# Designing a minibinder against a bacterial response regulator

The surface to be covered on this bacterial response regulator is made of helices and neighbouring loops. One helix displays hydrophobic side chains among acidic ones, and beside it a proline-containing loop leads into another helix. The binder is a helical protein of 87 residues.

Target sequence: MSMGARILLVEDDAINLELLDFLVSDAGYETLLARDGMEGVEQARREQPDLIIMDILMPRMDGYEAAREIRRIPELQDTPMIAVTALAMAGDREKIEQAGFDGYISKPIQIKYFLEQIESYLRSRSEAG

Starting binder: MSSELREAYERLKRRMGPERAYVALAFAIAQGLSPREIYEKGEEYEEIDDEDIEFLARFLDYLAARNPELYRELREEVEREAEAARR

Co-folded model of the target and the binder:
Amino acid sequence: MSMGARILLVEDDAINLELLDFLVSDAGYETLLARDGMEGVEQARREQPDLIIMDILMPRMDGYEAAREIRRIPELQDTPMIAVTALAMAGDREKIEQAGFDGYISKPIQIKYFLEQIESYLRSRSEAG
Amino acid sequence: MSSELREAYERLKRRMGPERAYVALAFAIAQGLSPREIYEKGEEYEEIDDEDIEFLARFLDYLAARNPELYRELREEVEREAEAARR
């Protein structure tokens, strides 16, 4: 069941997006790709993914803004959303939480932990659902 | 900045050897980390294990086949940063 899950990846850097796509697809999930925050919001609305993973630092619409927009969509209020960030400052955790993310993963990504987090959030959604 | 990256990179090379350290640097760059961020996360890079290295090697092979231009861009950036670290 979780192997058929559809995961939206939102990242403006082409190489990083390819890395995320490879990592998530290799684990057996279907990926949806967005190159900026606005595209991420549009795809989230249209595709209604099972999990959203989004970089915070993006031009025009950053990840905080995109997360807030996604949470205004009724069908997506309970969709797990994870931030990916290089940030380690205490104030950043508060902003991440306030924007509507359910958690974050710091860069550099530790592959095993990253995949465990994905599985955990997808399992929680299925059980809550 | 470049001296901080050089110091971190030299530590990685001593710990894991030059080939593995190069892969670790590529992993950081592929994730969009700046020299400052790499310096700030220096000890976490020392925790890169054999599985991470093997995964990145597979990713580089995949990228080279799927999108040679992005592969070349990544490789060129890694080489640029590695060269800057030696100064």

All structures and outcomes here come from computational prediction, and binding was never measured. Each trial mutates the incumbent, the best design so far, and is compared with it. Mutated residues belong to the binder, and their contact partners belong to the target.

## Trial 1: Gln31Tyr/Phe59Leu/Tyr62Pro

Gln31, in binder helix 2, touches target Leu19 and Pro108 and hydrogen-bonds with Lys107 and Ile109. In helix 4, Phe59 covers Glu18, Leu19 and Phe22, while Tyr62 leans against Phe22.

The combination is predicted to be severely damaging. The model finds no reliable binding arrangement. Losing the amide, shrinking an aromatic side chain and putting proline in a helix could each contribute.

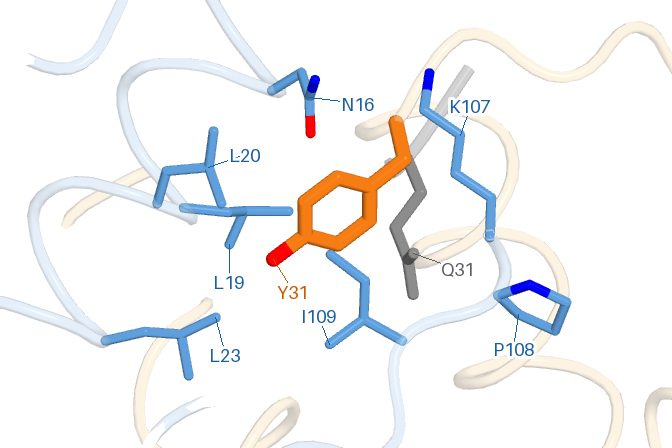
Gln31Tyr near target Leu19, Lys107, Pro108 and Ile109, with the old side chain gray, the new one orange and target residues blue. Here and below, any dashes link polar atoms that lie close in one sampled model; the discussion ignores those that don't recur across predictions.

## Trial 2: Glu44His

Glu44, in helix 3, only grazes target Lys107 and Pro108.

The mutation is predicted to be tolerated, without gain. Histidine just brushes Pro108, so the position seems peripheral. The starting design remains the incumbent.

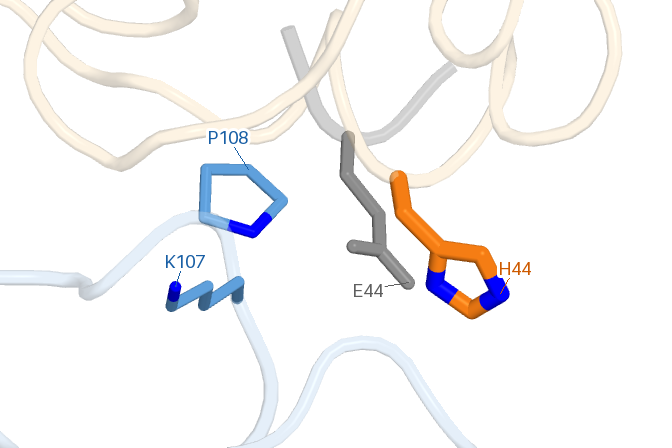
Glu44His beside target Lys107 and Pro108.

## Trial 3: Phe27Leu/Ala30Val/Lys41Leu/Asp52His

Phe27 rests against target Leu19, and Ala30 skims Asp13, Ile15, Asn16 and Leu19. Lys41 touches Pro108 and hydrogen-bonds to the Lys107 backbone. Asp52 lightly meets Ile111.

The modelled interaction gets weaker. Val30 reaches Leu19, but Leu27 and His52 lack lasting contacts, and Leu41 keeps only Pro108. The leucine at 27 may be too short to replace the ring, though no mutation is isolated.

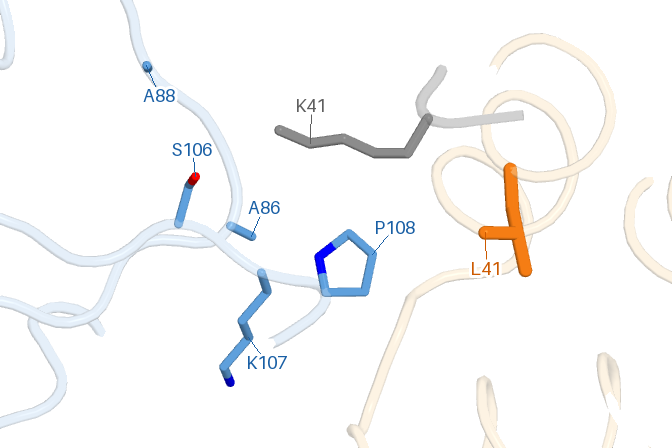
Lys41Leu near target Ala86, Lys107 and Pro108.

## Trial 4: Arg66Lys

Arg66, in helix 4, forms a salt bridge with target Glu18.

The swap is predicted to be harmless but brings no advantage, so it is not kept. Lysine preserves the bridge and lies against Glu18, suggesting that either positive side chain serves.

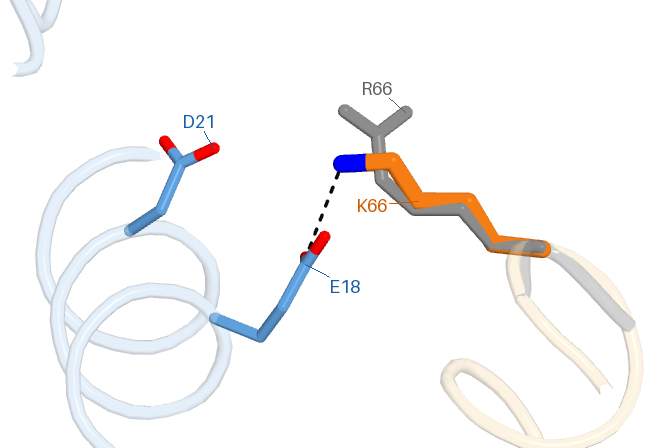
Arg66Lys with target Glu18 and Asp21.

## Trial 5: Tyr22Trp

Binder Tyr22, in helix 2, has no persistent contact with the target.

The modelled interaction is essentially unchanged, and the incumbent stays. Tryptophan also makes no lasting contact, so its larger ring probably has nothing to offer the interface.

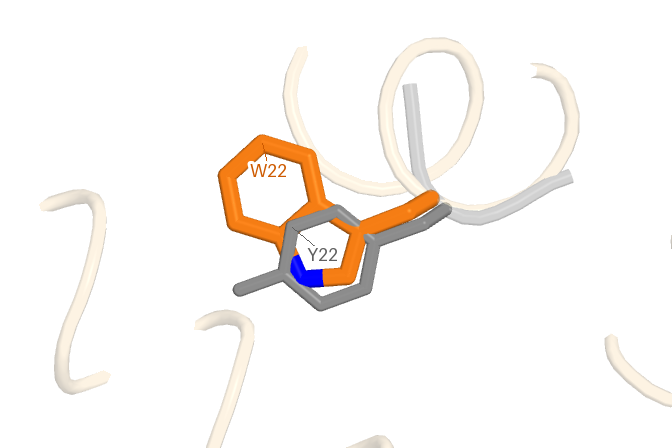
Tyr22Trp, with no target residue close enough to draw.

## Trial 6: Asp52Tyr/Tyr62Ala/Leu70Met

Asp52 grazes target Ile111, Tyr62 meets Phe22, and Leu70, in helix 5, covers Ala14 and Ile15.

This design underperforms in silico. Tyr52 settles against Ile111, Met70 adds Glu18, and Ala62 still touches Phe22. The contacts do not explain the decline, although alanine offers far less surface than tyrosine.

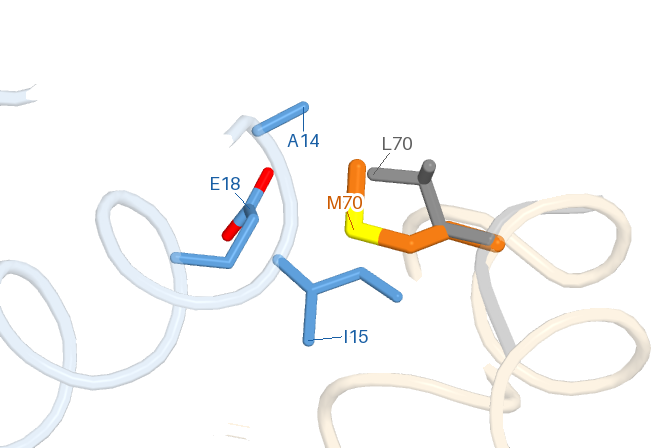
Leu70Met beside target Ala14, Ile15 and Glu18.

## Trial 7: Gln31Glu/Gly42Ala/Phe55Leu/Phe59Leu

Gln31 hydrogen-bonds with the target loop at Lys107 and Ile109, while Gly42 has no stable contact. Phe55 lies against Phe22, Leu23 and Ile111, and Phe59 against Glu18, Leu19 and Phe22.

The set is predicted to be very harmful, and no dependable complex emerges. Glutamate lacks glutamine's side-chain hydrogen-bond donor, and two leucines cover less surface than two phenylalanines. Either could matter.

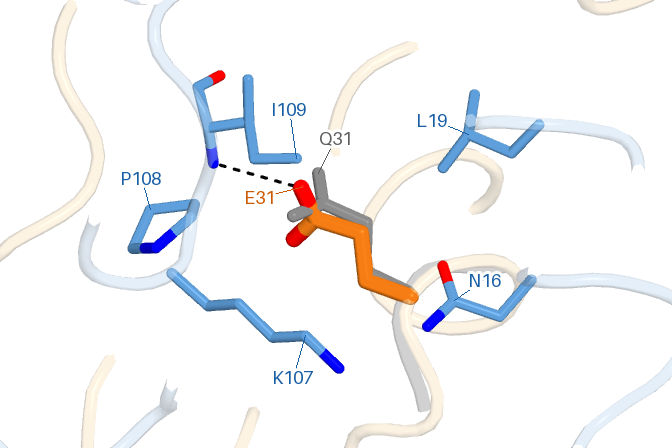
Gln31Glu near target Asn16, Leu19, Lys107 and Ile109.

## Trial 8: Gln31Asn/Tyr45Phe/Phe55Arg/Leu70Arg

Gln31 spans target Leu19 and the loop from Lys107 to Ile109. Tyr45 touches Pro108, Phe55 meets Phe22, Leu23 and Ile111, and Leu70 covers Ala14 and Ile15.

Together these mutations weaken the modelled interaction. Asn31 keeps the loop hydrogen bonds and adds one with Asn16, but loses Leu19. Phe45 leaves Pro108 and Arg55 leaves Phe22, while binder Leu56 gains Ile111. Arg70 keeps its partners but approaches target Arg35, so repulsion is one possible cause.

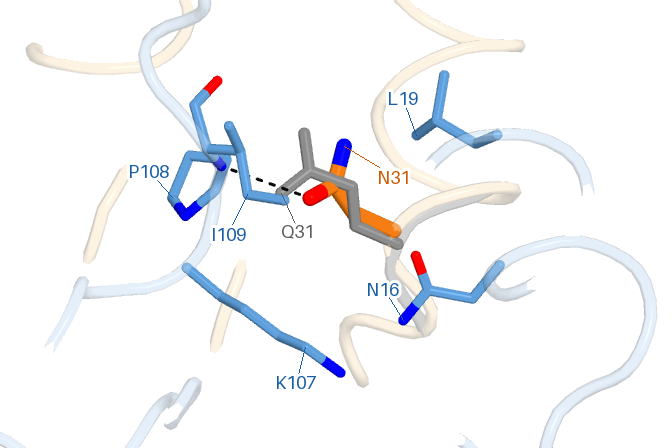
Gln31Asn with target Asn16, Leu19, Lys107 and Ile109.

## Trial 9: Lys41Asn/Tyr62Lys/Arg66Lys

Lys41 touches target Pro108 and bonds to the Lys107 backbone. Tyr62 rests on Phe22, and Arg66 pairs with Glu18.

The trio is predicted to be tolerated, leaving the incumbent in place. Asn41 keeps Pro108 without the hydrogen bond, Lys62 still meets Phe22, and Lys66 bridges both Glu18 and Asp21. Binder Phe55 also reaches Asp26. Gains may offset losses, but neither that hydrogen bond nor the ring at 62 appears indispensable.

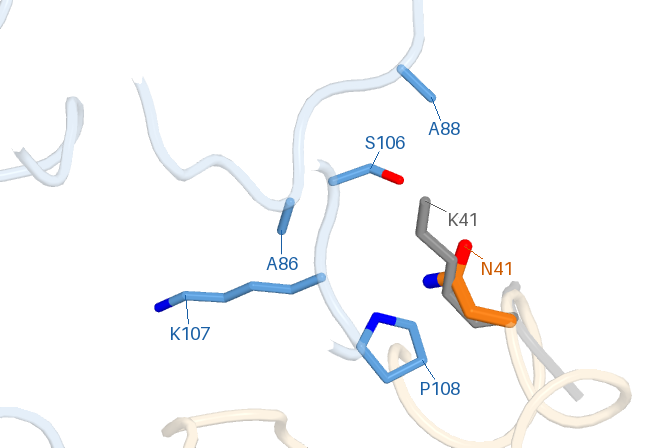
Lys41Asn near target Ala86, Lys107 and Pro108.

## Trial 10: Leu63Met

Leu63, in helix 4, sits against target Glu18.

Methionine here is predicted to be harmful. It retains Glu18 and adds Ile15, so lost contacts are not the explanation. Perhaps branched leucine fits better, or costs less to hold still than flexible methionine.

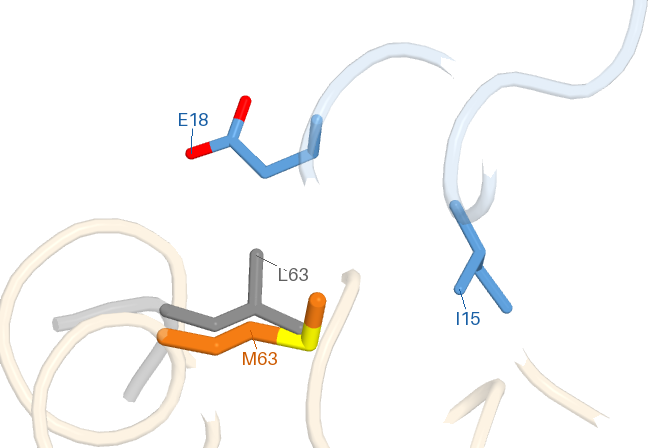
Leu63Met beside target Ile15 and Glu18.

## Trial 11: Tyr45Phe/Arg66Lys/Asn67Ala

Tyr45 touches target Pro108 and Arg66 bridges to Glu18, which Asn67, in a binder loop, just brushes.

The combination is predicted to be advantageous and becomes the incumbent. Phe45 only grazes Pro108, Lys66 keeps its bridge, Ala67 has no lasting contact, and binder Phe55 gains Asp26. These shifts offer no clear explanation. Since Arg66Lys alone was neutral, the other mutations probably contribute.

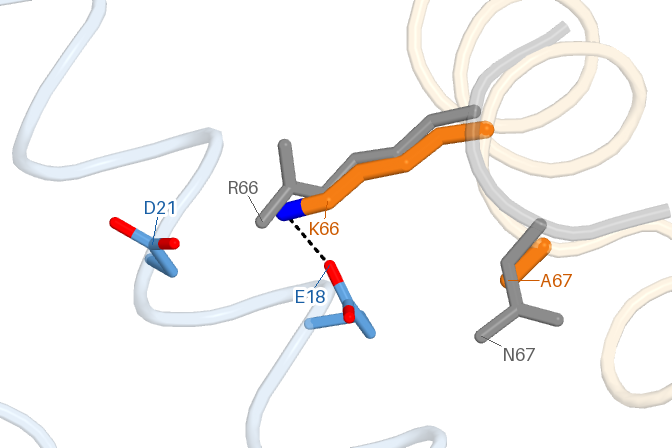
Arg66Lys and Asn67Ala near target Glu18 and Asp21.

## Trial 12: Phe55Arg

In the new incumbent, Phe55 touches target Phe22, Leu23, Ile111 and the acidic Asp26.

The modelled interaction gets stronger, and the mutation is carried forward. Arg55 gives up Phe22 but keeps Leu23 and Ile111 and forms a salt bridge with Asp26. Binder Phe27 gains Ile111, while binder Asp49 and Asp52 pair with target Lys112, perhaps offsetting that lysine's closeness to Arg55.

Arginine plausibly suits this border because its hydrocarbon stem covers nonpolar surface while its tip reaches the acid. In trial 8 it lacked that bridge and came with other mutations.

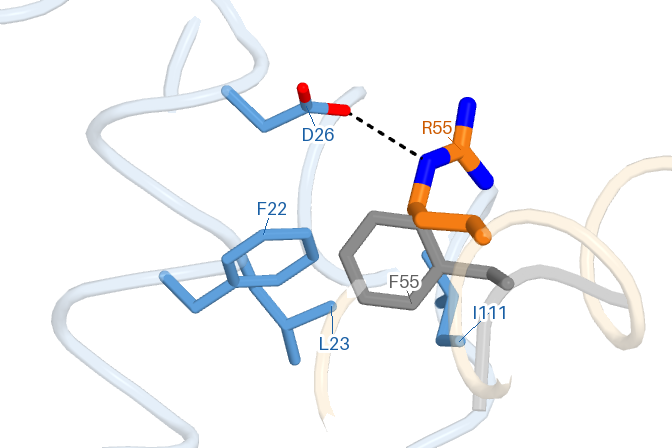
Phe55Arg with target Phe22, Leu23, Asp26 and Ile111.

## Trial 13: Ala30Ile/Glu44Asp/Glu51Asp/Glu73Gln

Ala30 skims target Asp13, Ile15, Asn16 and Leu19, and Glu44 now touches Pro108. Glu51 forms a salt bridge with Lys112, and Glu73 grazes Ile15.

This variant badly underperforms in silico. Ile30 presses against Ile15, Asn16 and Leu19, Asp44 only brushes Pro108, and Asp51 and Gln73 lose their contacts. Binder Asp52 also loses Lys112. The missing bridges and crowding at position 30 are both plausible causes.

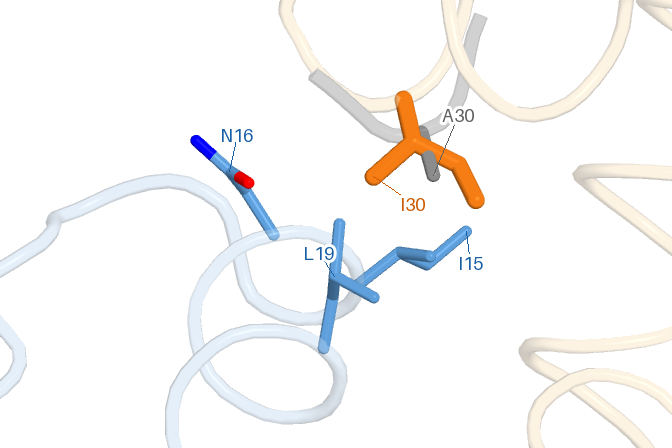
Ala30Ile beside target Ile15, Asn16 and Leu19.

## Trial 14: Lys66Arg

Lys66 currently bridges target Glu18 and Asp21.

Restoring arginine is predicted to be harmless, with no benefit, so lysine stays. Arg66 pairs only with Glu18, suggesting that the second bridge adds little.

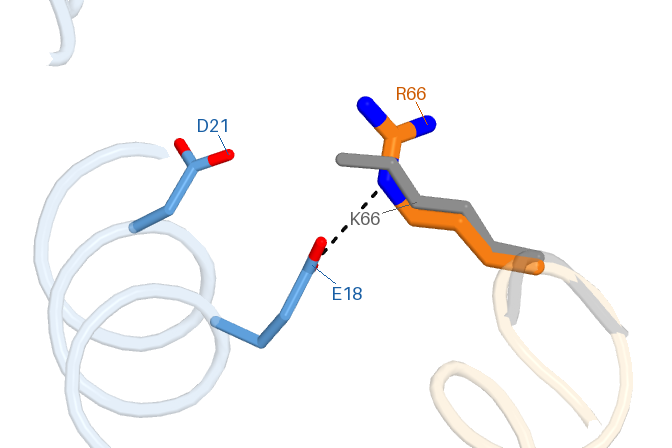
Lys66Arg with target Glu18 and Asp21.

## Trial 15: Gln31Phe/Glu37Asp/Phe59Leu

Gln31 hydrogen-bonds with target Lys107 and Ile109, Glu37 just reaches Ala86, and Phe59 covers Glu18, Leu19 and Phe22.

The predicted damage is severe, and the binder has no trustworthy placement. As in trials 1 and 7, loss of the amide at 31 coincides with Phe59Leu, so their effects cannot be separated.

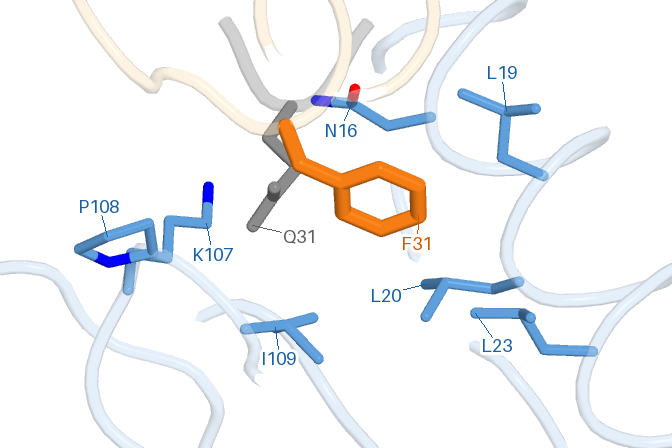
Gln31Phe near target Leu19, Lys107, Pro108 and Ile109.

## Trial 16: Lys41Asn/Glu44Ala/Glu77Leu/Ala85Pro

Lys41 and Glu44 both touch target Pro108, and Lys41 also bonds to the Lys107 backbone. Glu77 and Ala85 have no persistent target contacts.

The set is predicted to be helpful and becomes the incumbent. Asn41 keeps only Pro108, which Ala44 merely grazes. Leu77 and Pro85 make no lasting contact, but binder Glu73 now rests against Ile15. The cause is unclear and may involve a small adjustment of the binder's helices.

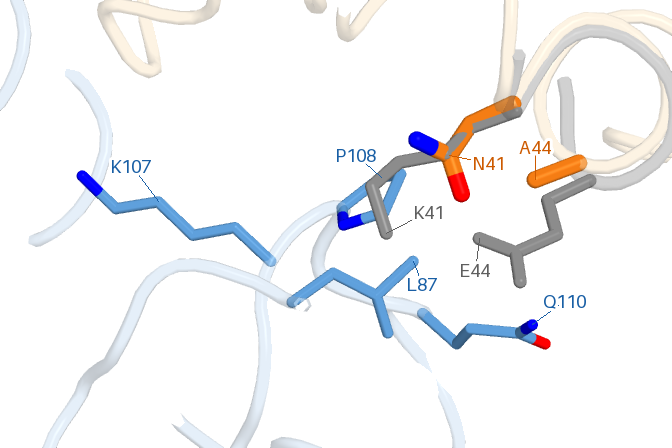
Lys41Asn and Glu44Ala near target Leu87, Lys107, Pro108 and Gln110.

## Trial 17: Asn41Lys/Arg55Phe/Tyr62Arg

Asn41 touches target Pro108, Arg55 bridges to Asp26 and meets Ile111, and Tyr62 lies against Phe22.

The modelled interaction gets much weaker. Lys41 recovers its hydrogen bond, Phe55 regains Phe22 and Leu23, Arg62 keeps Phe22, and binder Gln31 regains Leu19. However, position 55 loses its salt bridge, binder Asp49 and Glu51 lose Lys112, and binder Asp52 loses Ile111. Given trial 12, removing Arg55 probably accounts for part of the decline.

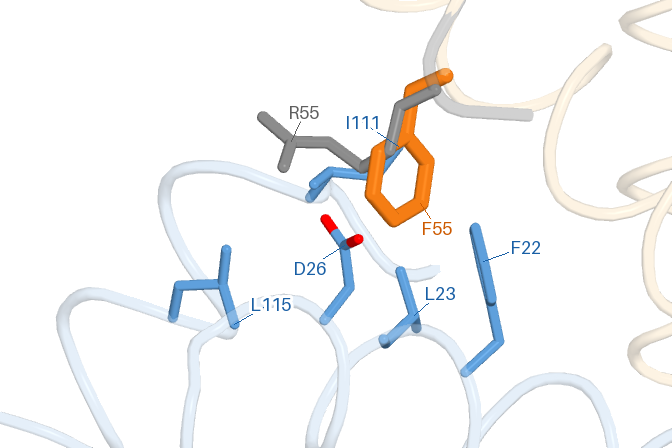
Arg55Phe with target Phe22, Leu23, Asp26 and Ile111.

## The final design

The best design overall comes from trial 16 and carries Lys41Asn/Glu44Ala/Tyr45Phe/Phe55Arg/Arg66Lys/Asn67Ala/Glu77Leu/Ala85Pro. It far outperforms the starting binder in silico, and its interface is predicted with confidence.

Final binder: MSSELREAYERLKRRMGPERAYVALAFAIAQGLSPREIYENGEAFEEIDDEDIERLARFLDYLAAKAPELYRELRELVEREAEAPRR

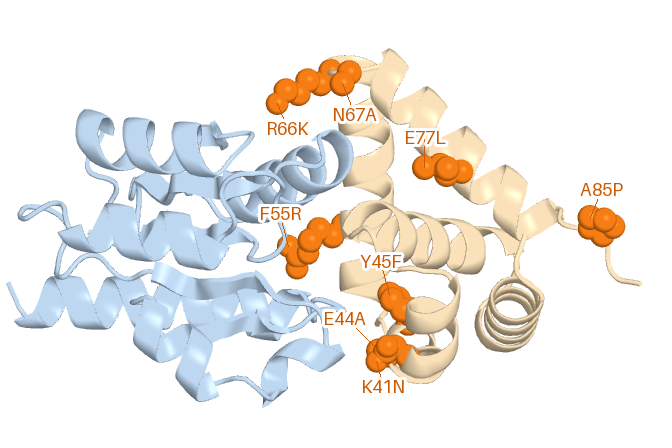
The final complex, with the target pale blue, the binder pale orange and side chains that differ from the start as orange spheres.

## What this target wants from a binder

The predictions favor a hydrophobic centre. Binder Phe27 and Phe59 cover target Leu19, Phe59 and Tyr62 meet Phe22, and Leu70 and Leu74 cover Ile15. At the target loop, binder Gln31 supplies an amide for hydrogen bonding, while Leu33, Asn41 and Phe45 lie against Pro108.

Around this centre, the predictions favor complementary charges. Binder Arg55 and Arg58 pair with target Asp26, either lysine or arginine at 66 pairs with Glu18, and binder Asp49, Glu51 and Asp52 engage Lys112. Arg55 has the clearest support, since it was advantageous in silico as a single mutation.

The predictions disfavor methionine at binder position 63 and, most strongly, losing the amide at 31 together with the ring at 59. Evidence from combined mutations also cautions against enlarging Ala30, shrinking Phe27, shortening Glu51 or placing arginine at 70, near target Arg35. Extra contacts alone do not guarantee a stronger predicted interaction.